The target is an HMA domain-containing protein from Lactobacillales.

Target sequence: MIVLNAPVQQDKIIETLTTYNEEGLTFEFIEKKGMKLYFNTNATDLEATAKKVKEIIKETPYGAVLYFQVTAE

Starting minibinder sequence: SAVAEAARTFRGFVANAREKHKTASREQKRNLRGQIREYRGVARNFANAETDRALRRMYRNMERAASDLLRELFGEQ

This is the structural model for those sequences.
């Protein structure tokens, strides 16, 4: 499971990840708990995928200046 | 504790905002300004809903810090 800790821009993060479909990598939004957003993914290497998610968000217009953390659980 | 976690998030958000502002493009500054305004609203909503006095005070401090950042970085009142 991939978890983002993001105090703001949560709707844009959910939209960005749930519409992402590069190289067969996909995400499904599960739930929001406070500032944490939980996603399932079809990826098997969750640590590498967490790093990739950080890159995906930072490449967006809103993500370049965004405060957030990504972890694998 | 919840108070300690909120304080860490608060400090990280403030530090990030100041750092990103130093080299931000015009578009990035616009995004950052909106994000600080959104953060202020989140803190306000949490404070309004919170019954624990220590947590509510922390959320009010977060709200105040966001207002101070807007004034410091963007000249907002």

Every structure and binding outcome described here was computed, and none was measured.

## Design 1: Glu38

Methionine in place of Glu38, on the binder's second helix, was predicted to destabilize the complex severely compared with the starting design, which remained the reference (the best design so far). The glutamate had rested against the target's Val8 and hydrogen-bonded to the backbone and side chain of its Gln9. Methionine cannot make equivalent bonds, but no reliable bound structure emerged to show whether that was the cause.

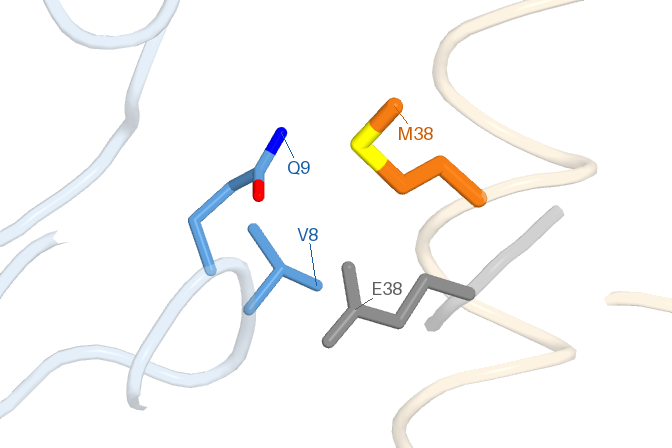
Methionine (orange) in place of binder Glu38 (gray), with target Val8 and Gln9 in blue. Here and below, any dashes link polar atoms that lie close in one sampled model; the description keeps to bonds found in a majority of the models.

## Design 2: Tyr39

With tryptophan in place of the binder's Tyr39, the modelled interaction got far weaker. The tyrosine had lain against Pro7 and Val8 in a target loop, whereas the mutant could not be placed with confidence. The larger indole may not fit the space the tyrosine ring occupied.

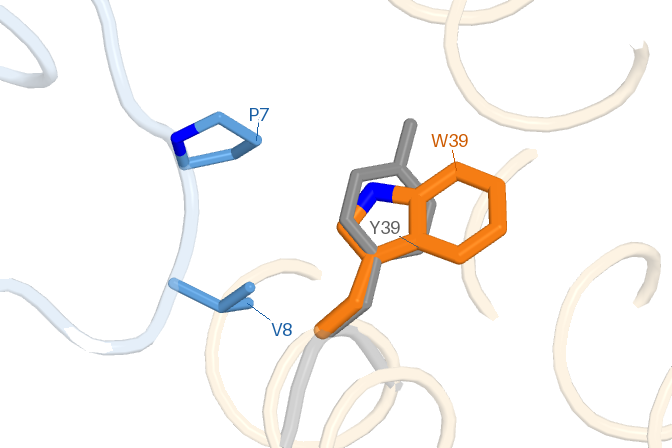
Tryptophan in place of Tyr39, overlaid on the reference pose beside target Pro7 and Val8.

## Design 3: Glu38

Serine in place of the binder's Glu38 left predicted stability about the same, and the reference stood. Serine kept the contact with target Val8 but lost the hydrogen bonds to Gln9, while binder Phe46 picked up target Gly34. Those bonds were apparently dispensable, at least with a small polar replacement.

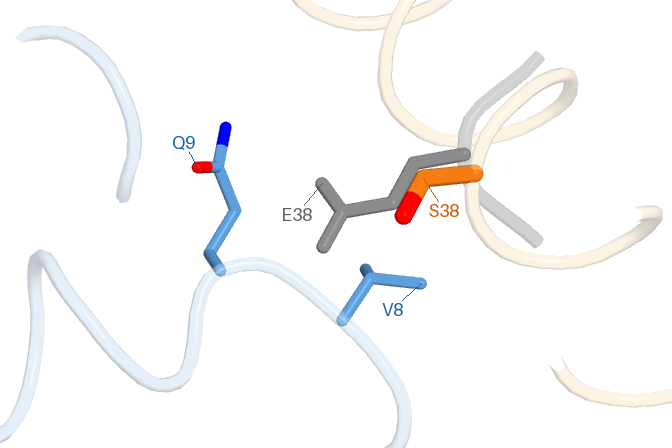
Serine in place of Glu38, with target Val8 and Gln9.

## Design 4: Lys20 and Leu32

Tryptophan in place of both Lys20, on the binder's first helix, and Leu32, on its second, was predicted to destabilize the complex greatly. Each original side chain had leaned on the target's Val65, and the mutant had no dependable binding mode. Such large rings might crowd that valine, though neither mutation was tested alone.

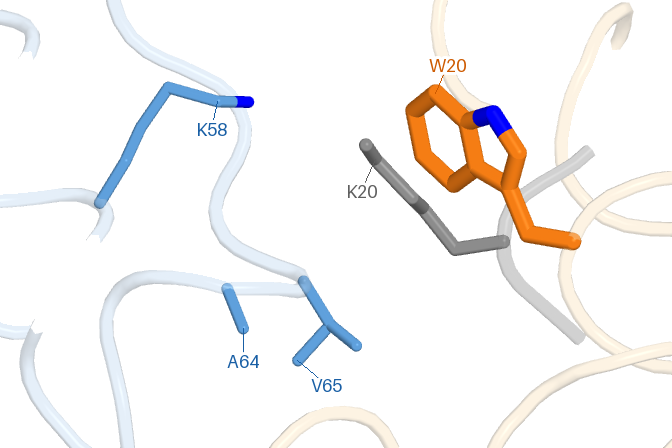
Tryptophan in place of Lys20, overlaid on the reference pose near target Lys58, Ala64 and Val65.

## Design 5: Glu38

Threonine in place of the binder's Glu38 weakened the modelled interaction. Like serine, it touched target Val8 without bonding to Gln9, and binder Lys20 also no longer sat near target Lys58. Since serine was tolerated, the missing bonds seem an insufficient explanation. Threonine's branching next to the backbone, which suits helices poorly, may have contributed.

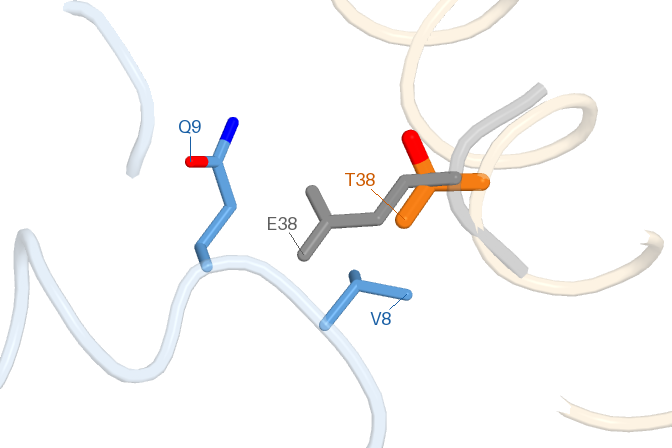
Threonine in place of Glu38, beside target Val8 and Gln9.

## Design 6: Lys20

Putting tyrosine in place of the binder's Lys20 made the modelled interaction much weaker. Lysine had contacted target Val65 while sitting close to the like charge of target Lys58. Tyrosine removed the binder's charge there, yet gave no trustworthy bound arrangement. A rigid ring may fit this spot less easily than a flexible chain.

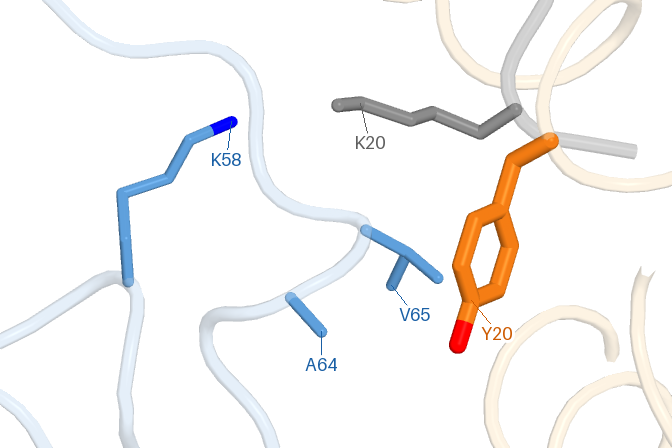
Tyrosine in place of Lys20, with target Lys58, Ala64 and Val65.

## Design 7: Leu32

Lysine in place of Leu32, on the binder's second helix, was predicted to be strongly destabilizing. Leucine had made a hydrophobic contact with the target's Val65, and with lysine the binder's position became uncertain. The likely cost was bringing a charge, which prefers water, into a nonpolar patch.

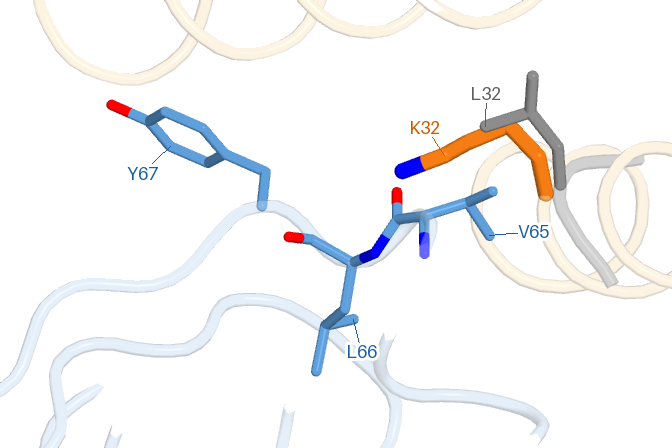
Lysine in place of Leu32, overlaid on the reference pose with target Val65, Leu66 and Tyr67.

## Design 8: Lys20

With glutamate in place of the binder's Lys20, the modelled interaction weakened sharply. Reversing the charge removed the pairing of like charges with target Lys58, and glutamate still lay against target Val65. Simple electrostatics would have suggested a gain, and the contacts do not explain the loss.

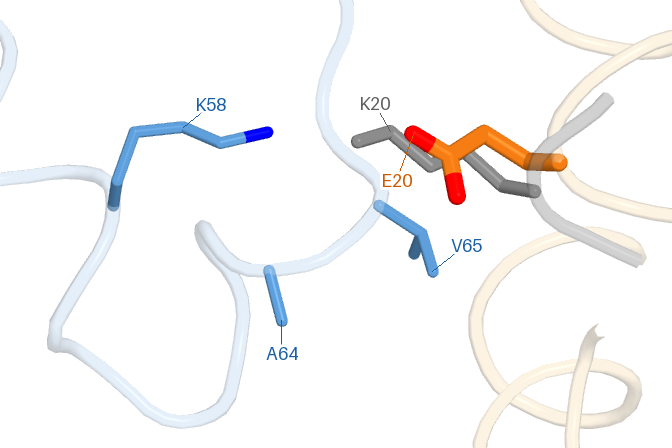
Glutamate in place of Lys20, near target Lys58, Ala64 and Val65.

## Design 9: Gln28

Arginine in place of Gln28, on the binder's second helix, was predicted to destabilize the complex. Glutamine had met Val65 in a helical stretch of the target, and the longer arginine reached the neighboring Ala64 as well. The added contact perhaps failed to repay the cost of holding a long, charged side chain against nonpolar residues.

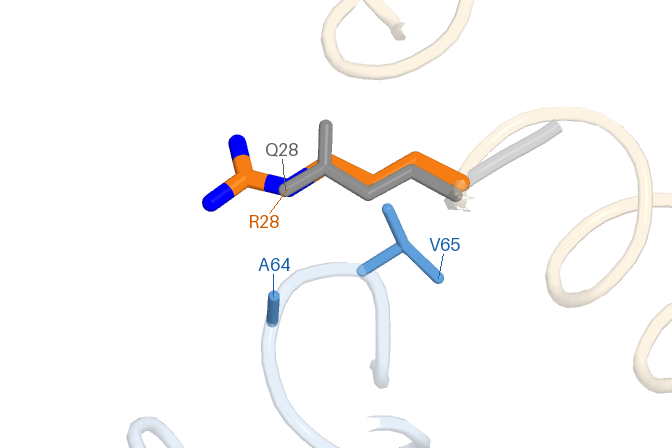
Arginine in place of Gln28, with target Ala64 and Val65.

## Design 10: Asn31

Isoleucine in place of Asn31, also on the binder's second helix, made the modelled interaction far stronger, and this design became the reference. Asparagine had hydrogen-bonded to the backbone of target Pro61. Isoleucine gave up that bond and nestled against the target's Pro61, Tyr62 and Val65. Covering this largely hydrophobic surface was probably worth more than a polar bond that water could also supply. Elsewhere, binder Phe46 gained contact with target Gly34, and binder Lys20 was no longer close to target Lys58.

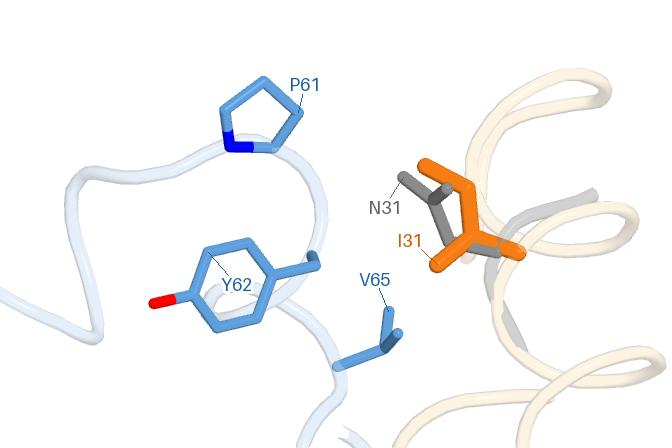
Isoleucine in place of Asn31, with target Pro61, Tyr62 and Val65.

## Design 11: Gln28

Added to the binder carrying Ile31, isoleucine in place of Gln28 weakened the modelled interaction and was not kept. Where glutamine had sat against target Val65, isoleucine only grazed it, and binder Ile31 lost its contact with that valine too. Reach and shape seem to matter more here than hydrophobicity.

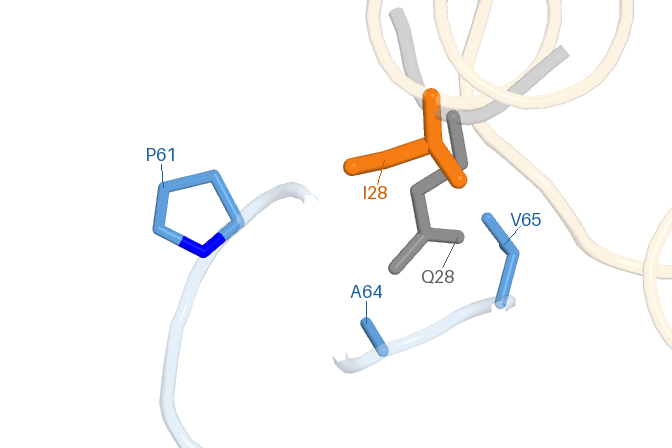
Isoleucine in place of Gln28, near target Pro61, Ala64 and Val65.

## Design 12: Gly12

Valine in place of Gly12, on the binder's first helix, was predicted to destabilize the complex heavily. Glycine had scarcely reached the target's Tyr67. Valine made fuller contact with it, but binder Phe46 came away from target Gly34 and Met35. The extra bulk may have acted as a wedge, adding contact locally while opening the interface elsewhere.

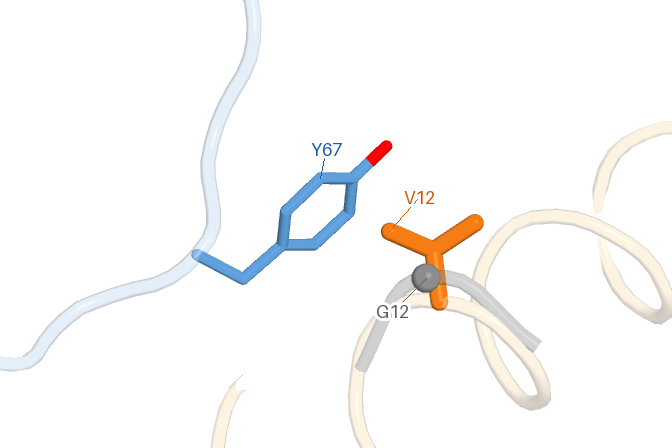
Valine in place of Gly12, beside target Tyr67.

## Design 13: Gln35 and Met62

This design combined leucine in place of Gln35, on the binder's second helix, with tyrosine in place of Met62, on its third. The modelled interaction got much weaker. Gln35 had contacted the target's Val8, Gln9 and Leu66 and hydrogen-bonded to its Tyr62 backbone, while Met62 had only brushed target Met35. No convincing complex was predicted, and this design alone could not separate the effects of the mutations.

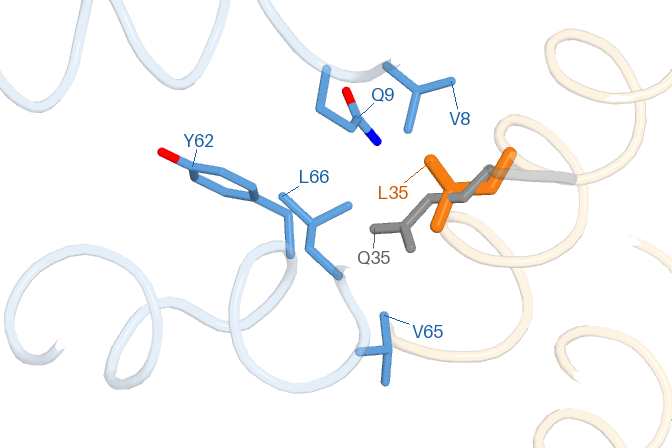
Leucine in place of Gln35, with target Val8, Gln9, Tyr62, Val65 and Leu66.

## Design 14: Arg8 and Thr9

Alanine in place of Arg8 and tyrosine in place of Thr9, both on the binder's first helix, were together predicted to stabilize the complex. They joined Ile31 in the new reference.

In the previous reference, Thr9 had only skimmed the target's Asn5, Pro7, Met35 and Tyr67. Tyrosine settled against all of them and hydrogen-bonded to the Tyr67 backbone, although binder Gln35 lost contact with target Val8. Binder position 8 hardly met Tyr67 before or after. The tyrosine, with a ring to fill space and a polar tip, is the likelier contributor, but no design isolated it.

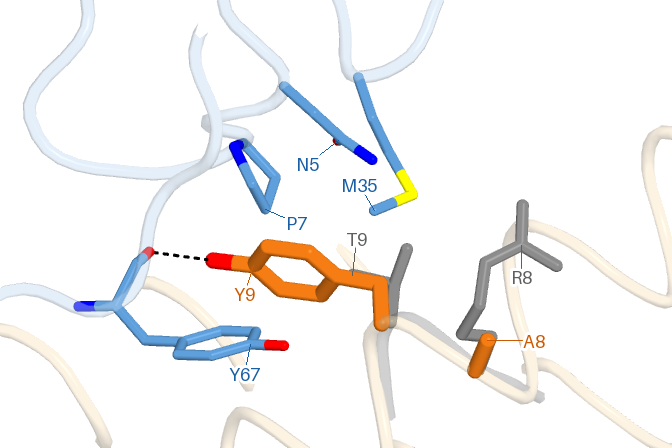
Tyrosine in place of Thr9 and alanine in place of Arg8, with target Asn5, Pro7, Met35 and Tyr67.

## Design 15: Arg64

Glutamine in place of Arg64, on the binder's third helix, left the modelled interaction essentially unchanged and was not carried forward. Neither side chain made lasting contact with the target, which fits the lack of effect.

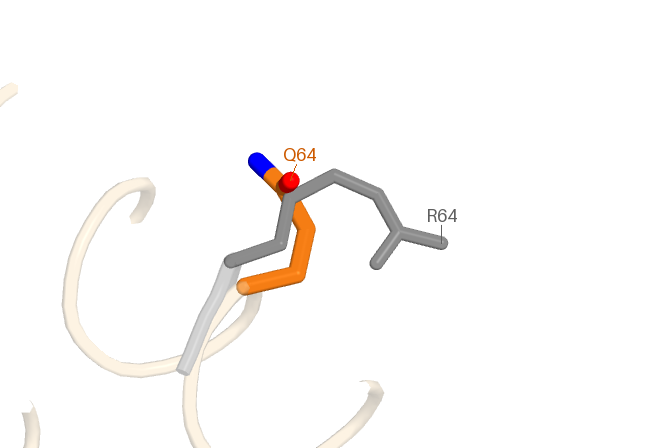
Glutamine in place of Arg64, with no target residue close enough to draw.

## Design 16: Phe10

Asparagine in place of Phe10, on the binder's first helix, strengthened the modelled interaction, making this design the reference. Neither residue consistently touched the target, so the contacts offer no explanation. An indirect effect on how the binder's helices sit together is possible.

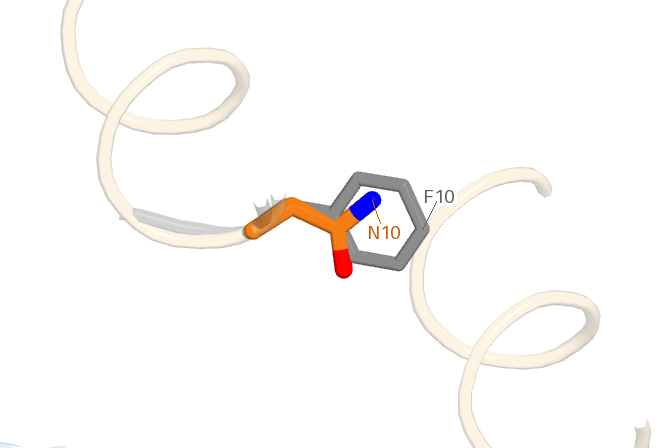
Asparagine in place of Phe10, with no target residue close enough to draw.

## Design 17: Gln35

Leucine in place of the binder's Gln35, this time alone, made little difference to predicted stability, so the reference kept glutamine. Leucine lost the hydrogen bond to target Tyr62, retained the target's Gln9 and Leu66, and added its Val65. Meanwhile, binder Ile31 slipped off target Pro61. These gains and losses may have cancelled out. The result casts suspicion on the Met62 mutation in design 13, although the surrounding sequence had since changed.

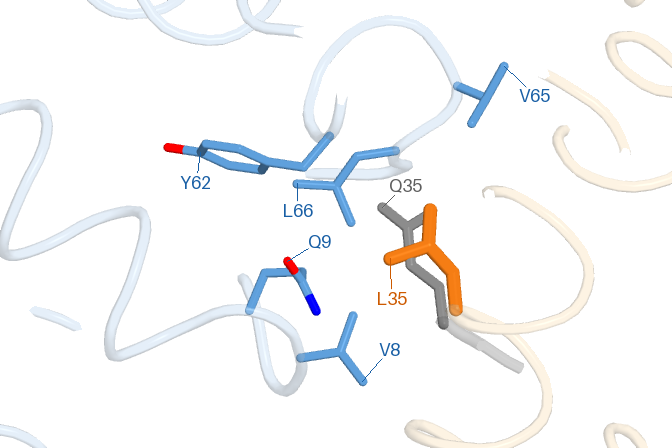
Leucine in place of Gln35, among target Val8, Gln9, Tyr62, Val65 and Leu66.

## Design 18: Lys20

With leucine in place of the binder's Lys20, the modelled interaction held about steady, and the reference was retained. Both side chains lay against target Val65. This suggests that, in this background, lysine served mainly through its hydrocarbon stem and its positive charge was not required.

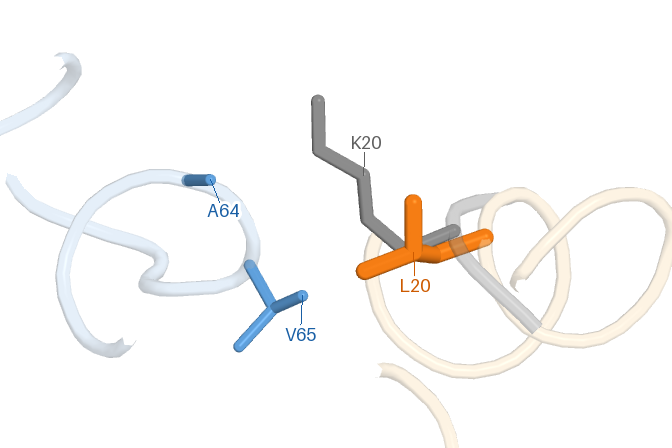
Leucine in place of Lys20, beside target Ala64 and Val65.

## What the predictions favor

Design 16 was the best overall, carrying Ala8, Tyr9, Asn10 and Ile31. Its interface was predicted with confidence, and its modelled interaction was far stronger than that of the starting design.

Final sequence: SAVAEAAAYNRGFVANAREKHKTASREQKRILRGQIREYRGVARNFANAETDRALRRMYRNMERAASDLLRELFGEQ

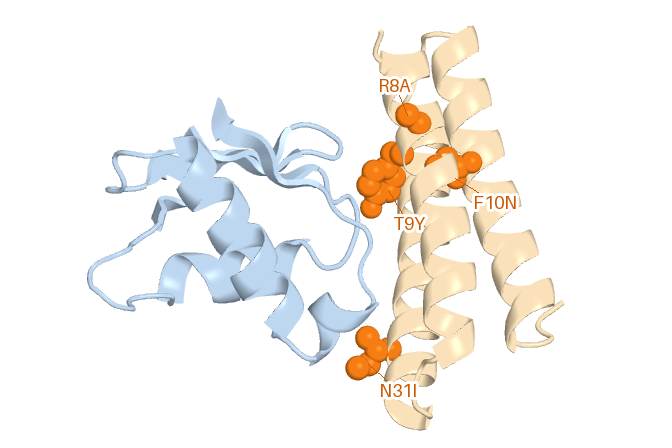
The whole final complex, with the target pale blue, the binder pale orange and side chains that differ from the start as orange spheres.

The predictions favor a binder that covers the target's Pro61, Tyr62 and Val65 with moderately sized nonpolar groups. Binder Ile31 spanned that patch, while Leu32, Lys20 and Gln28 gathered around the valine. Lysine or leucine suited position 20, and glutamine fared better at 28 than arginine or isoleucine.

Against the target's loops, the favored design used aromatic rings: binder Tyr9 and Phe13 on target Tyr67, Tyr39 on target Pro7 and Val8, and Phe46 on target Gly34 and Met35. Binder Tyr9, Asn16, Gln35 and Glu38 hydrogen-bonded to the target backbone, and binder Glu5 formed a salt bridge with target Lys36. Some of this polarity appeared optional, since leucine at 35 and serine at 38 were each tolerated. Outside the contacts, asparagine was preferred to phenylalanine at 10.

On the binder, the predictions argue against valine's bulk at 12, an aromatic ring or negative charge at 20, lysine at 32, methionine or threonine at 38, and tryptophan at 39. They favor added bulk where the target seems to leave room for it and the rest of the interface can stay seated.